The starting design is a nanobody modelled against cytochrome c552 from Aquificota, with its three CDR loops and part of its framework resting on a patch of helices and loops. Every structure and binding outcome here is computed, not measured.

The target sequence: MKKLLLAGLAVAGLTFAADGKAIFQQKGCGSCHQANVDTVGPSLKKIAQAYAGKEDQLIKFLKGEAPAIVDPAKEAIMKPQLTMLKGLSDAELKALADFILSHK

The starting nanobody: EVQLVESGGGQVETGGSLRLSCQASGSGFSKYLMAWFRQRPGKEREFVATINPGGIFTTYGSSVKGRFTISRDNAKSTVYLQMNSLKPEDTAVYYCYALYSTLESWGQGTQVTVSS

The two are predicted to dock like this:
Amino acid sequence: MKKLLLAGLAVAGLTFAADGKAIFQQKGCGSCHQANVDTVGPSLKKIAQAYAGKEDQLIKFLKGEAPAIVDPAKEAIMKPQLTMLKGLSDAELKALADFILSHK
Amino acid sequence: EVQLVESGGGQVETGGSLRLSCQASGSGFSKYLMAWFRQRPGKEREFVATINPGGIFTTYGSSVKGRFTISRDNAKSTVYLQMNSLKPEDTAVYYCYALYSTLESWGQGTQVTVSS
């Protein structure tokens, strides 16, 4: 029973979209940012409300290219955390931003 | 809120090692993000390292990454900074820092001096 039946299945074209929730978890963001309550840092709800209509500004912040707008007094601690996001593609950063913004 | 006291500073030769400790008193140490900052002579206070409440996620300033290691022992309410391969540029007052929401605390600082 050794035929080439395995060759035709590998071209199913499986693709994976960037998963903002998975990125959020893998990068440790949840240790400081909970959905609805402030803990170490502001809640995702608070962040999403502050960045409503400002996804580009949020993405620039995640790249380290813009100042924080939610809690700027804590920028000295939050900005170094963004180094964990180095190497993410623009699509991955957008997926992360979309996940954050979904918490309004 | 917590009160923080650093110890372990001192003088060491270039290439040497020191371990700083920061003892917290008060309640709730395990919920805090802990960090080390330093102030070099004539410079603004700068970030050195952080460790999340669970002790799993750490970040480092670019000038210390690979040489310094932050760790914590929640049972002892203590955070540590292991400093290896020290350089004269590491001479500074090192400050322990704790953050939880609007609660933040700074230690008094401990002097580290790295001689040539």

Residues are numbered sequentially along each chain, not by an antibody scheme. The binder's Leu33, Phe37, Phe47, Thr50 and Tyr97 gather around target Ile77. CDR2 reaches target Lys27, Gly28, Ser31, Gln81 and Met84, while CDR3 runs along target Thr39 and Val40 and meets Lys74. Each variant is built from and compared with the best design so far, called the reference. All mutations are in the binder.

Is K31P+N52S+S101L an improvement over the reference? Lys31 in CDR1 grazes target Val40, Asn52 in CDR2 rests on target Ser31, and Ser101 in CDR3 makes backbone hydrogen bonds with target Thr39 and Val40. No, it is predicted to be a large step backward. No reliable pose emerges, and the blame cannot be divided among the mutations.

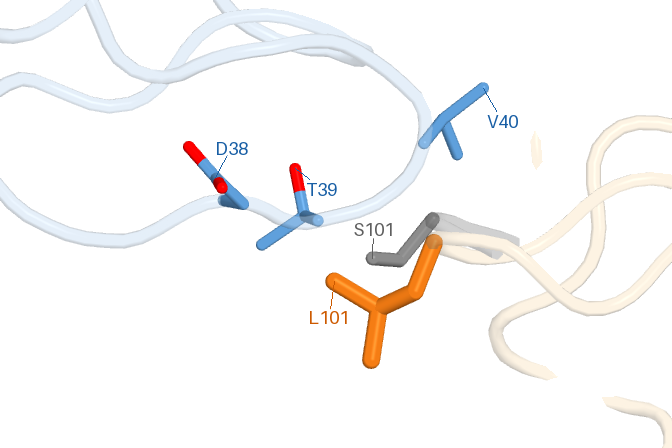
S101L beside target Asp38, Thr39 and Val40, with the old side chain gray, the new one orange and the target's residues blue. Each close-up shows one of several predicted models, with close polar atoms joined by dashes; some don't hold up in repeat predictions, and the text doesn't count them.

Does F57D represent an improvement? Phe57 in CDR2 lies against target Lys27, Gly28 and Met84. No, the prediction is a severe regression. The binder finds no dependable placement, probably because a small, charged carboxylate cannot replace the ring's nonpolar contact, even with a lysine nearby.

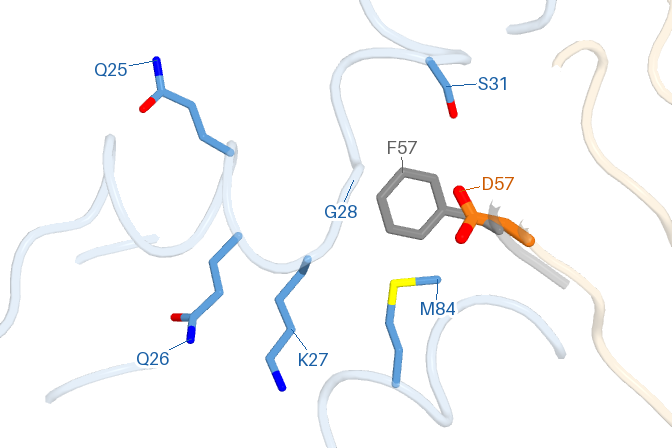
F57D with target Lys27, Gly28, Met84 and their neighbours.

What happens with A35S, at a CDR1 alanine that just brushes target Ile77? Predicted binding decreases sharply. The pose becomes uncertain, perhaps because there is little room for a hydroxyl beside this hydrophobic residue.

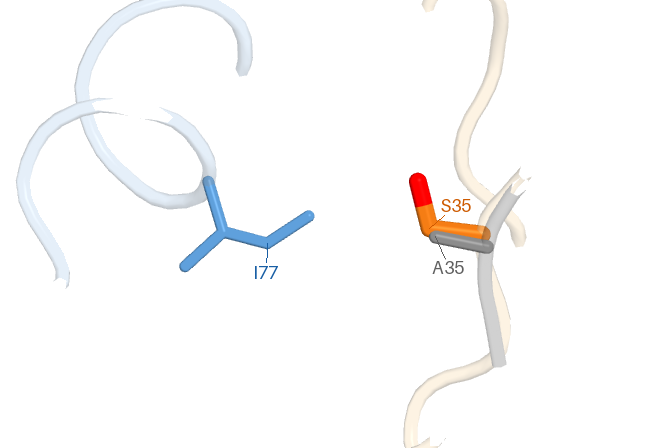
A35S near target Ile77.

Does L33I help, hurt or do neither? Leu33 in CDR1 touches both Val40 and Ile77 of the target. It hurts predicted binding badly, leaving no trustworthy pose. Isoleucine is equally large and nonpolar but branches closer to the backbone, so shape seems to matter here.

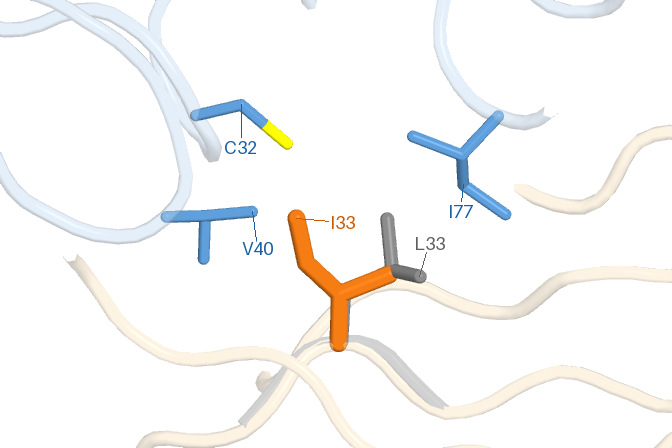
L33I laid onto the earlier design's pose, with target Cys32, Val40 and Ile77.

Suppose T59V were present, replacing a CDR2 threonine that hydrogen-bonds to target Gln81 and leans on Gln81 and Met84. Would the nanobody bind more poorly? No, it is predicted to bind better. Val59 gives up the hydrogen bond, keeps both packing partners and adds target Pro80, while binder Phe47 slips off target Ile77. A methyl in place of the hydroxyl likely suits the nonpolar proline and methionine. This variant becomes the reference.

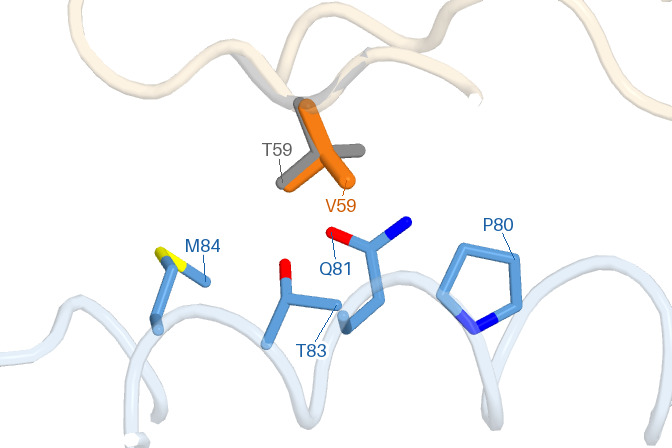
T59V with target Pro80, Gln81, Thr83 and Met84.

Is P53L+F57L+Y97M an improvement? Pro53 in CDR2 touches target Val40, Phe57 covers target Lys27, Gly28 and Met84, and Tyr97 in CDR3 meets target Ile77. No, it is a long step backward in the prediction, with no settled pose. Three rings disappear at once, and any of those losses could be responsible.

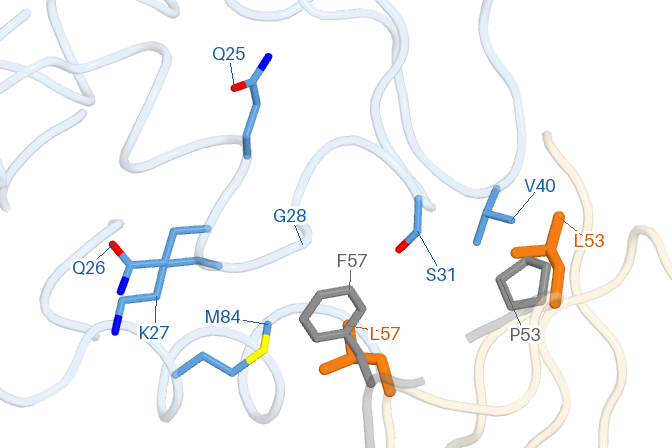
F57L and P53L with target residues including Lys27, Gly28, Val40 and Met84.

Does V59L represent an improvement, given that Val59 sits against target Pro80, Gln81 and Met84? No, a large regression is predicted. The complex cannot be modelled with confidence, which suggests that the site accepts a compact, branched side chain but not a longer one.

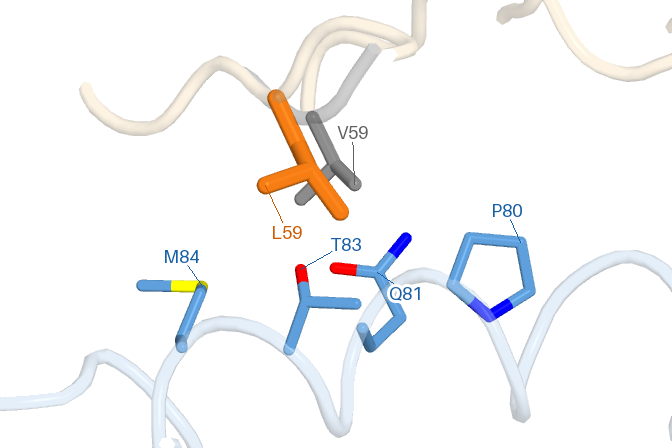
V59L with target Pro80, Gln81, Thr83 and Met84.

What happens when L33F puts a ring in place of the leucine bridging target Val40 and Ile77? Predicted binding drops steeply, and no convincing pose remains. Together with L33I, this points to a space that fits leucine closely, where hydrophobicity alone is not enough.

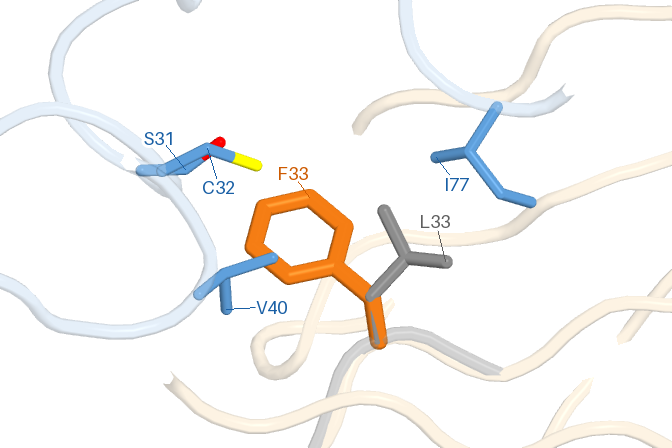
L33F laid onto the earlier design's pose, with target Ser31, Cys32, Val40 and Ile77.

How would you rate N52L, at the asparagine touching target Ser31: helpful, harmful or neutral? It is predicted to hurt. Leu52 still touches Ser31, binder Phe47 regains target Ile77, and binder Thr50 adds packing against target Gln81. Those gains do not explain the decline, but a polar side chain may make a better neighbour for the serine.

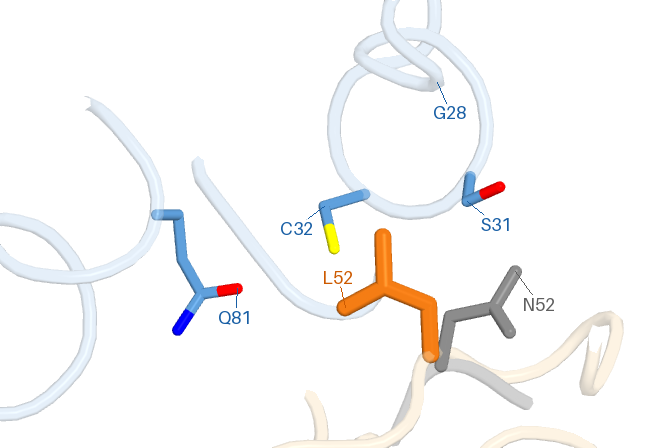
N52L with target Gly28, Ser31, Cys32 and Gln81.

Suppose F57I replaced the ring lying over target Lys27, Gly28 and Met84. Would this be a poorer binder? No, it is expected to be about as good. Ile57 keeps Gly28 and Met84 but loses Lys27, and binder Asn52 parts from target Ser31. An aromatic ring appears dispensable if the replacement still covers the glycine and methionine. The reference keeps Phe57.

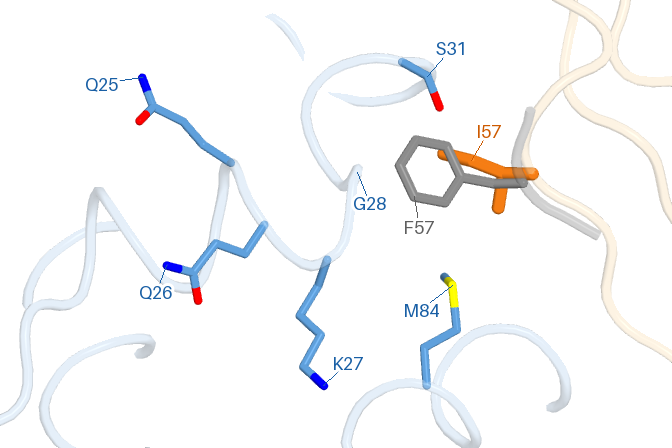
F57I with target Lys27, Gly28, Ser31, Met84 and their neighbours.

Is K31I an improvement, where Lys31 only skims target Val40? No, it is predicted to be on par and is not kept. Ile31 makes the same faint contact, so it probably has little surface to bury.

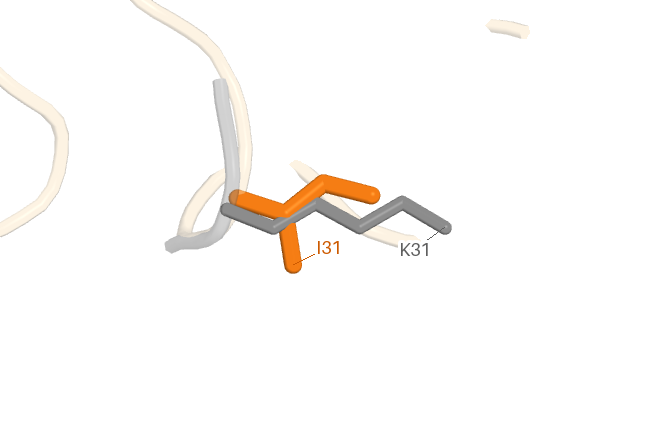
K31I, with no target residue close enough to be drawn.

Does N52D, which changes the amide resting on target Ser31 to a carboxylate, represent an improvement? Yes, a predicted improvement, and it becomes the reference. Asp52 stays against Ser31, while binder Phe37 loses a contact with target Ala76. The contacts do not account for the gain, though a short, charged group may suit this polar spot.

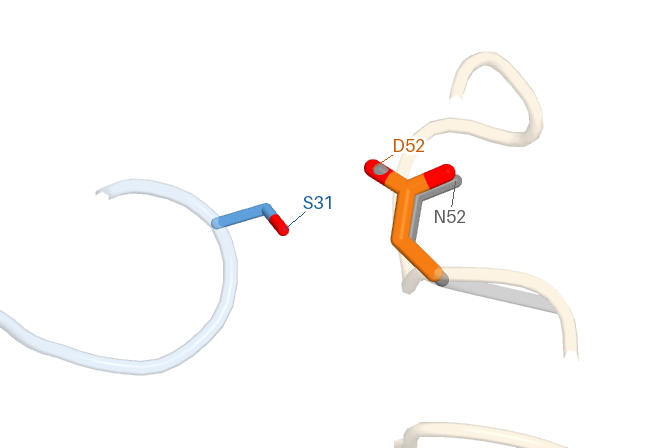
N52D beside target Ser31.

What happens with K31N, at the lysine on the fringe of target Val40? Predicted binding stays put, and so does the reference. Asn31 is just as peripheral. The salt bridge from binder Glu104 to target Lys74 disappears without evident cost, hinting that it contributes little.

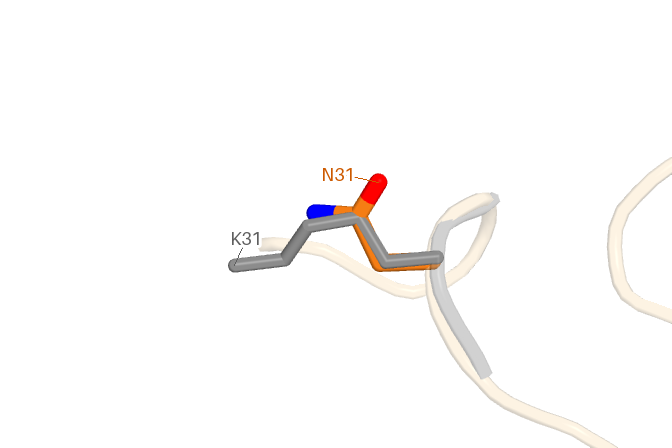
K31N, with no target residue near enough to appear.

Does T50H+V59F+E104T help, hurt or do neither? Thr50 in CDR2 touches target Ile77 and hydrogen-bonds to target Gln81, Val59 meets target Pro80, Gln81 and Met84, and Glu104 in CDR3 pairs with target Lys74. It hurts greatly in the prediction, which yields no credible pose. Crowding by two new rings around Gln81 is plausible, but neither is tested alone.

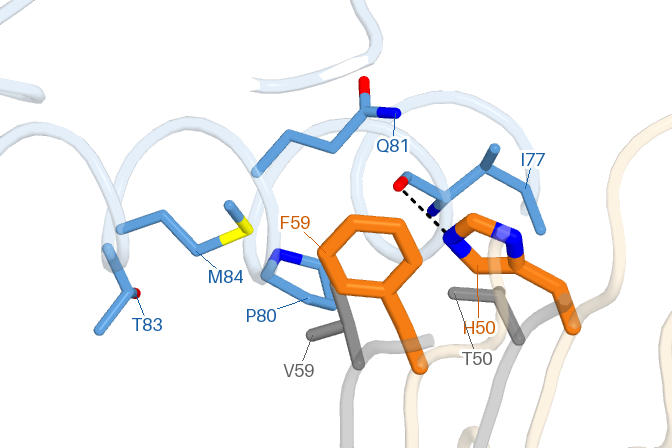
V59F and T50H with target Ile77, Pro80, Gln81, Thr83 and Met84.

Suppose D52E+F57I+Y97R were present, altering the partners of target Ser31, of the Lys27, Gly28 and Met84 patch, and of Ile77, respectively. Would this be a poorer binder? Yes, a far poorer one by prediction, with its placement unresolved. F57I alone is tolerated in an earlier reference, so suspicion falls on the longer acid at 52 or the charge brought next to Ile77.

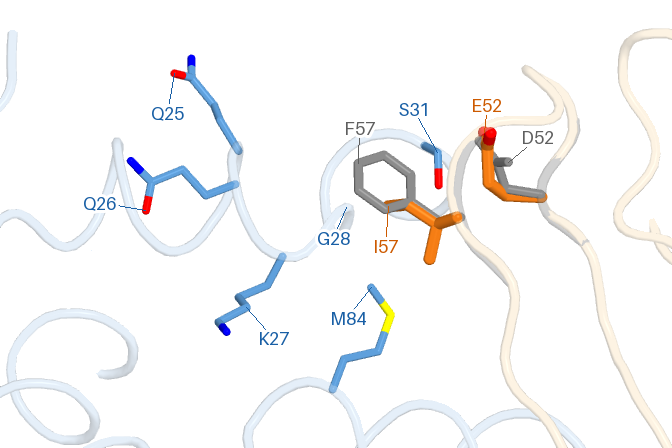
F57I and D52E laid onto the earlier design's pose, with target residues including Lys27, Gly28, Ser31 and Met84.

Is F57P an improvement on the phenylalanine spanning target Lys27, Gly28 and Met84? No, it is a major predicted setback. Pro57 makes no lasting target contact, binder Val59 loses target Met84, and the salt bridge to target Lys74 goes too. Proline probably lacks the reach, and may also distort the CDR2 backbone.

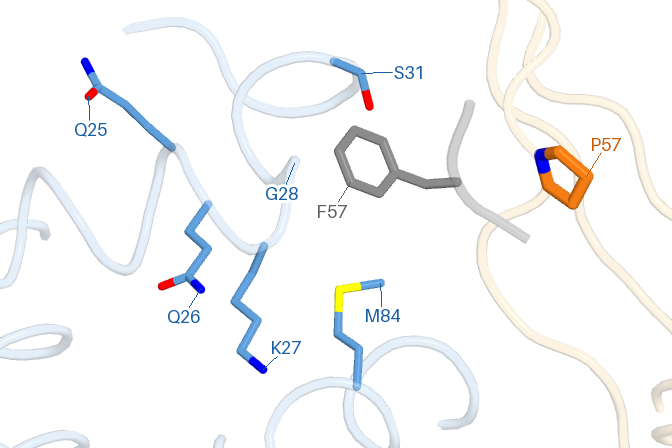
F57P with target Lys27, Gly28, Met84 and their neighbours.

Does M34L+A35G+S101G represent an improvement? Met34 in CDR1 has no consistent target contact, Ala35 grazes target Ile77, and Ser101 bonds through its backbone to target Thr39 and Val40. Yes, an improvement is predicted, and this becomes the reference. Leu34 and Gly35 make no persistent contact, while Gly101 keeps the backbone bonds, which need no side chain. Binder Glu104 now rests against target Lys74 without a salt bridge, and binder Pro53 leaves target Val40. The smaller residues may let the surfaces settle together, but no single mutation can be credited.

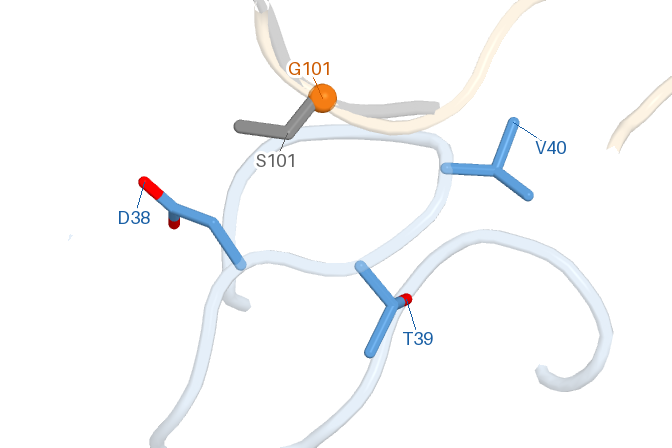
S101G beside target Asp38, Thr39 and Val40.

What happens with D52T+F57L+L99I? Asp52 touches target Ser31, Phe57 covers target Lys27, Gly28 and Met84, and Leu99 in CDR3 spans target Val40 and Lys74. Predicted binding falls a long way. Thr52 holds on to Ser31, but Leu57 keeps only Gly28 and Ile99 only Lys74. Losing nonpolar contact with both Met84 and Val40 is a likely cause, though the effects cannot be separated.

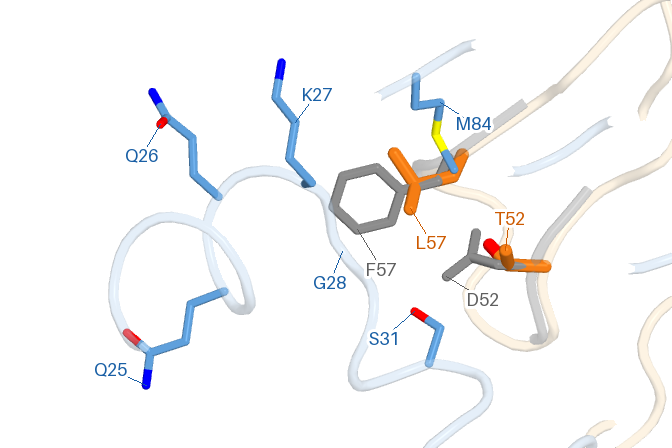
F57L and D52T with target residues including Lys27, Gly28, Ser31 and Met84.

The best design overall carries M34L+A35G+N52D+T59V+S101G. It is predicted to bind far better than the start, with a confidently modelled interface.

Its sequence: EVQLVESGGGQVETGGSLRLSCQASGSGFSKYLLGWFRQRPGKEREFVATIDPGGIFTVYGSSVKGRFTISRDNAKSTVYLQMNSLKPEDTAVYYCYALYGTLESWGQGTQVTVSS

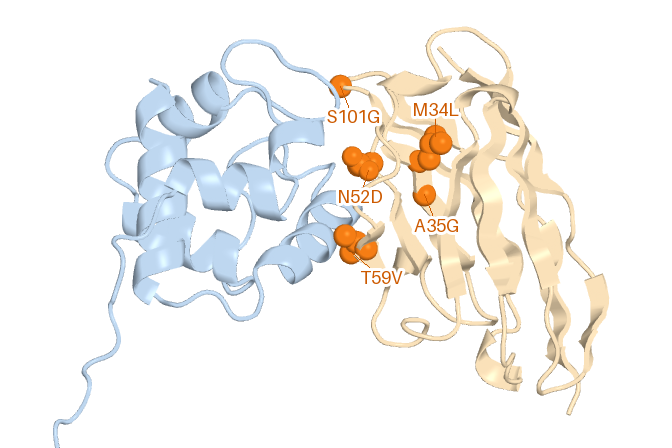
The whole final complex, with the target pale blue, the binder pale orange and the side chains that differ from the start as orange spheres.

Against this target, the predictions favor closely fitted nonpolar contact. Binder Leu33 bridges target Val40 and Ile77, with Phe37, Thr50 and Tyr97 also surrounding Ile77 and Thr50 hydrogen-bonding to target Gln81. Target Pro80 and Met84 are best served by a compact valine at 59, with Phe47 also touching Pro80. Position 57 needs a hydrophobe that reaches target Gly28 and Met84, either phenylalanine or isoleucine, and aspartate is the preferred residue at 52, beside target Ser31. In CDR3, the best design keeps Leu99 and Tyr100 against target Val40 and the backbone at 101 bonded to target Thr39 and Val40. Position 31 accepts isoleucine or asparagine, and the salt bridge to target Lys74 appears optional.

The predictions disfavor isoleucine or phenylalanine at 33, serine at 35, leucine at 52 or 59, and aspartate or proline at 57. Near the centre of this interface, even a conservative change of shape can cost the modelled pose.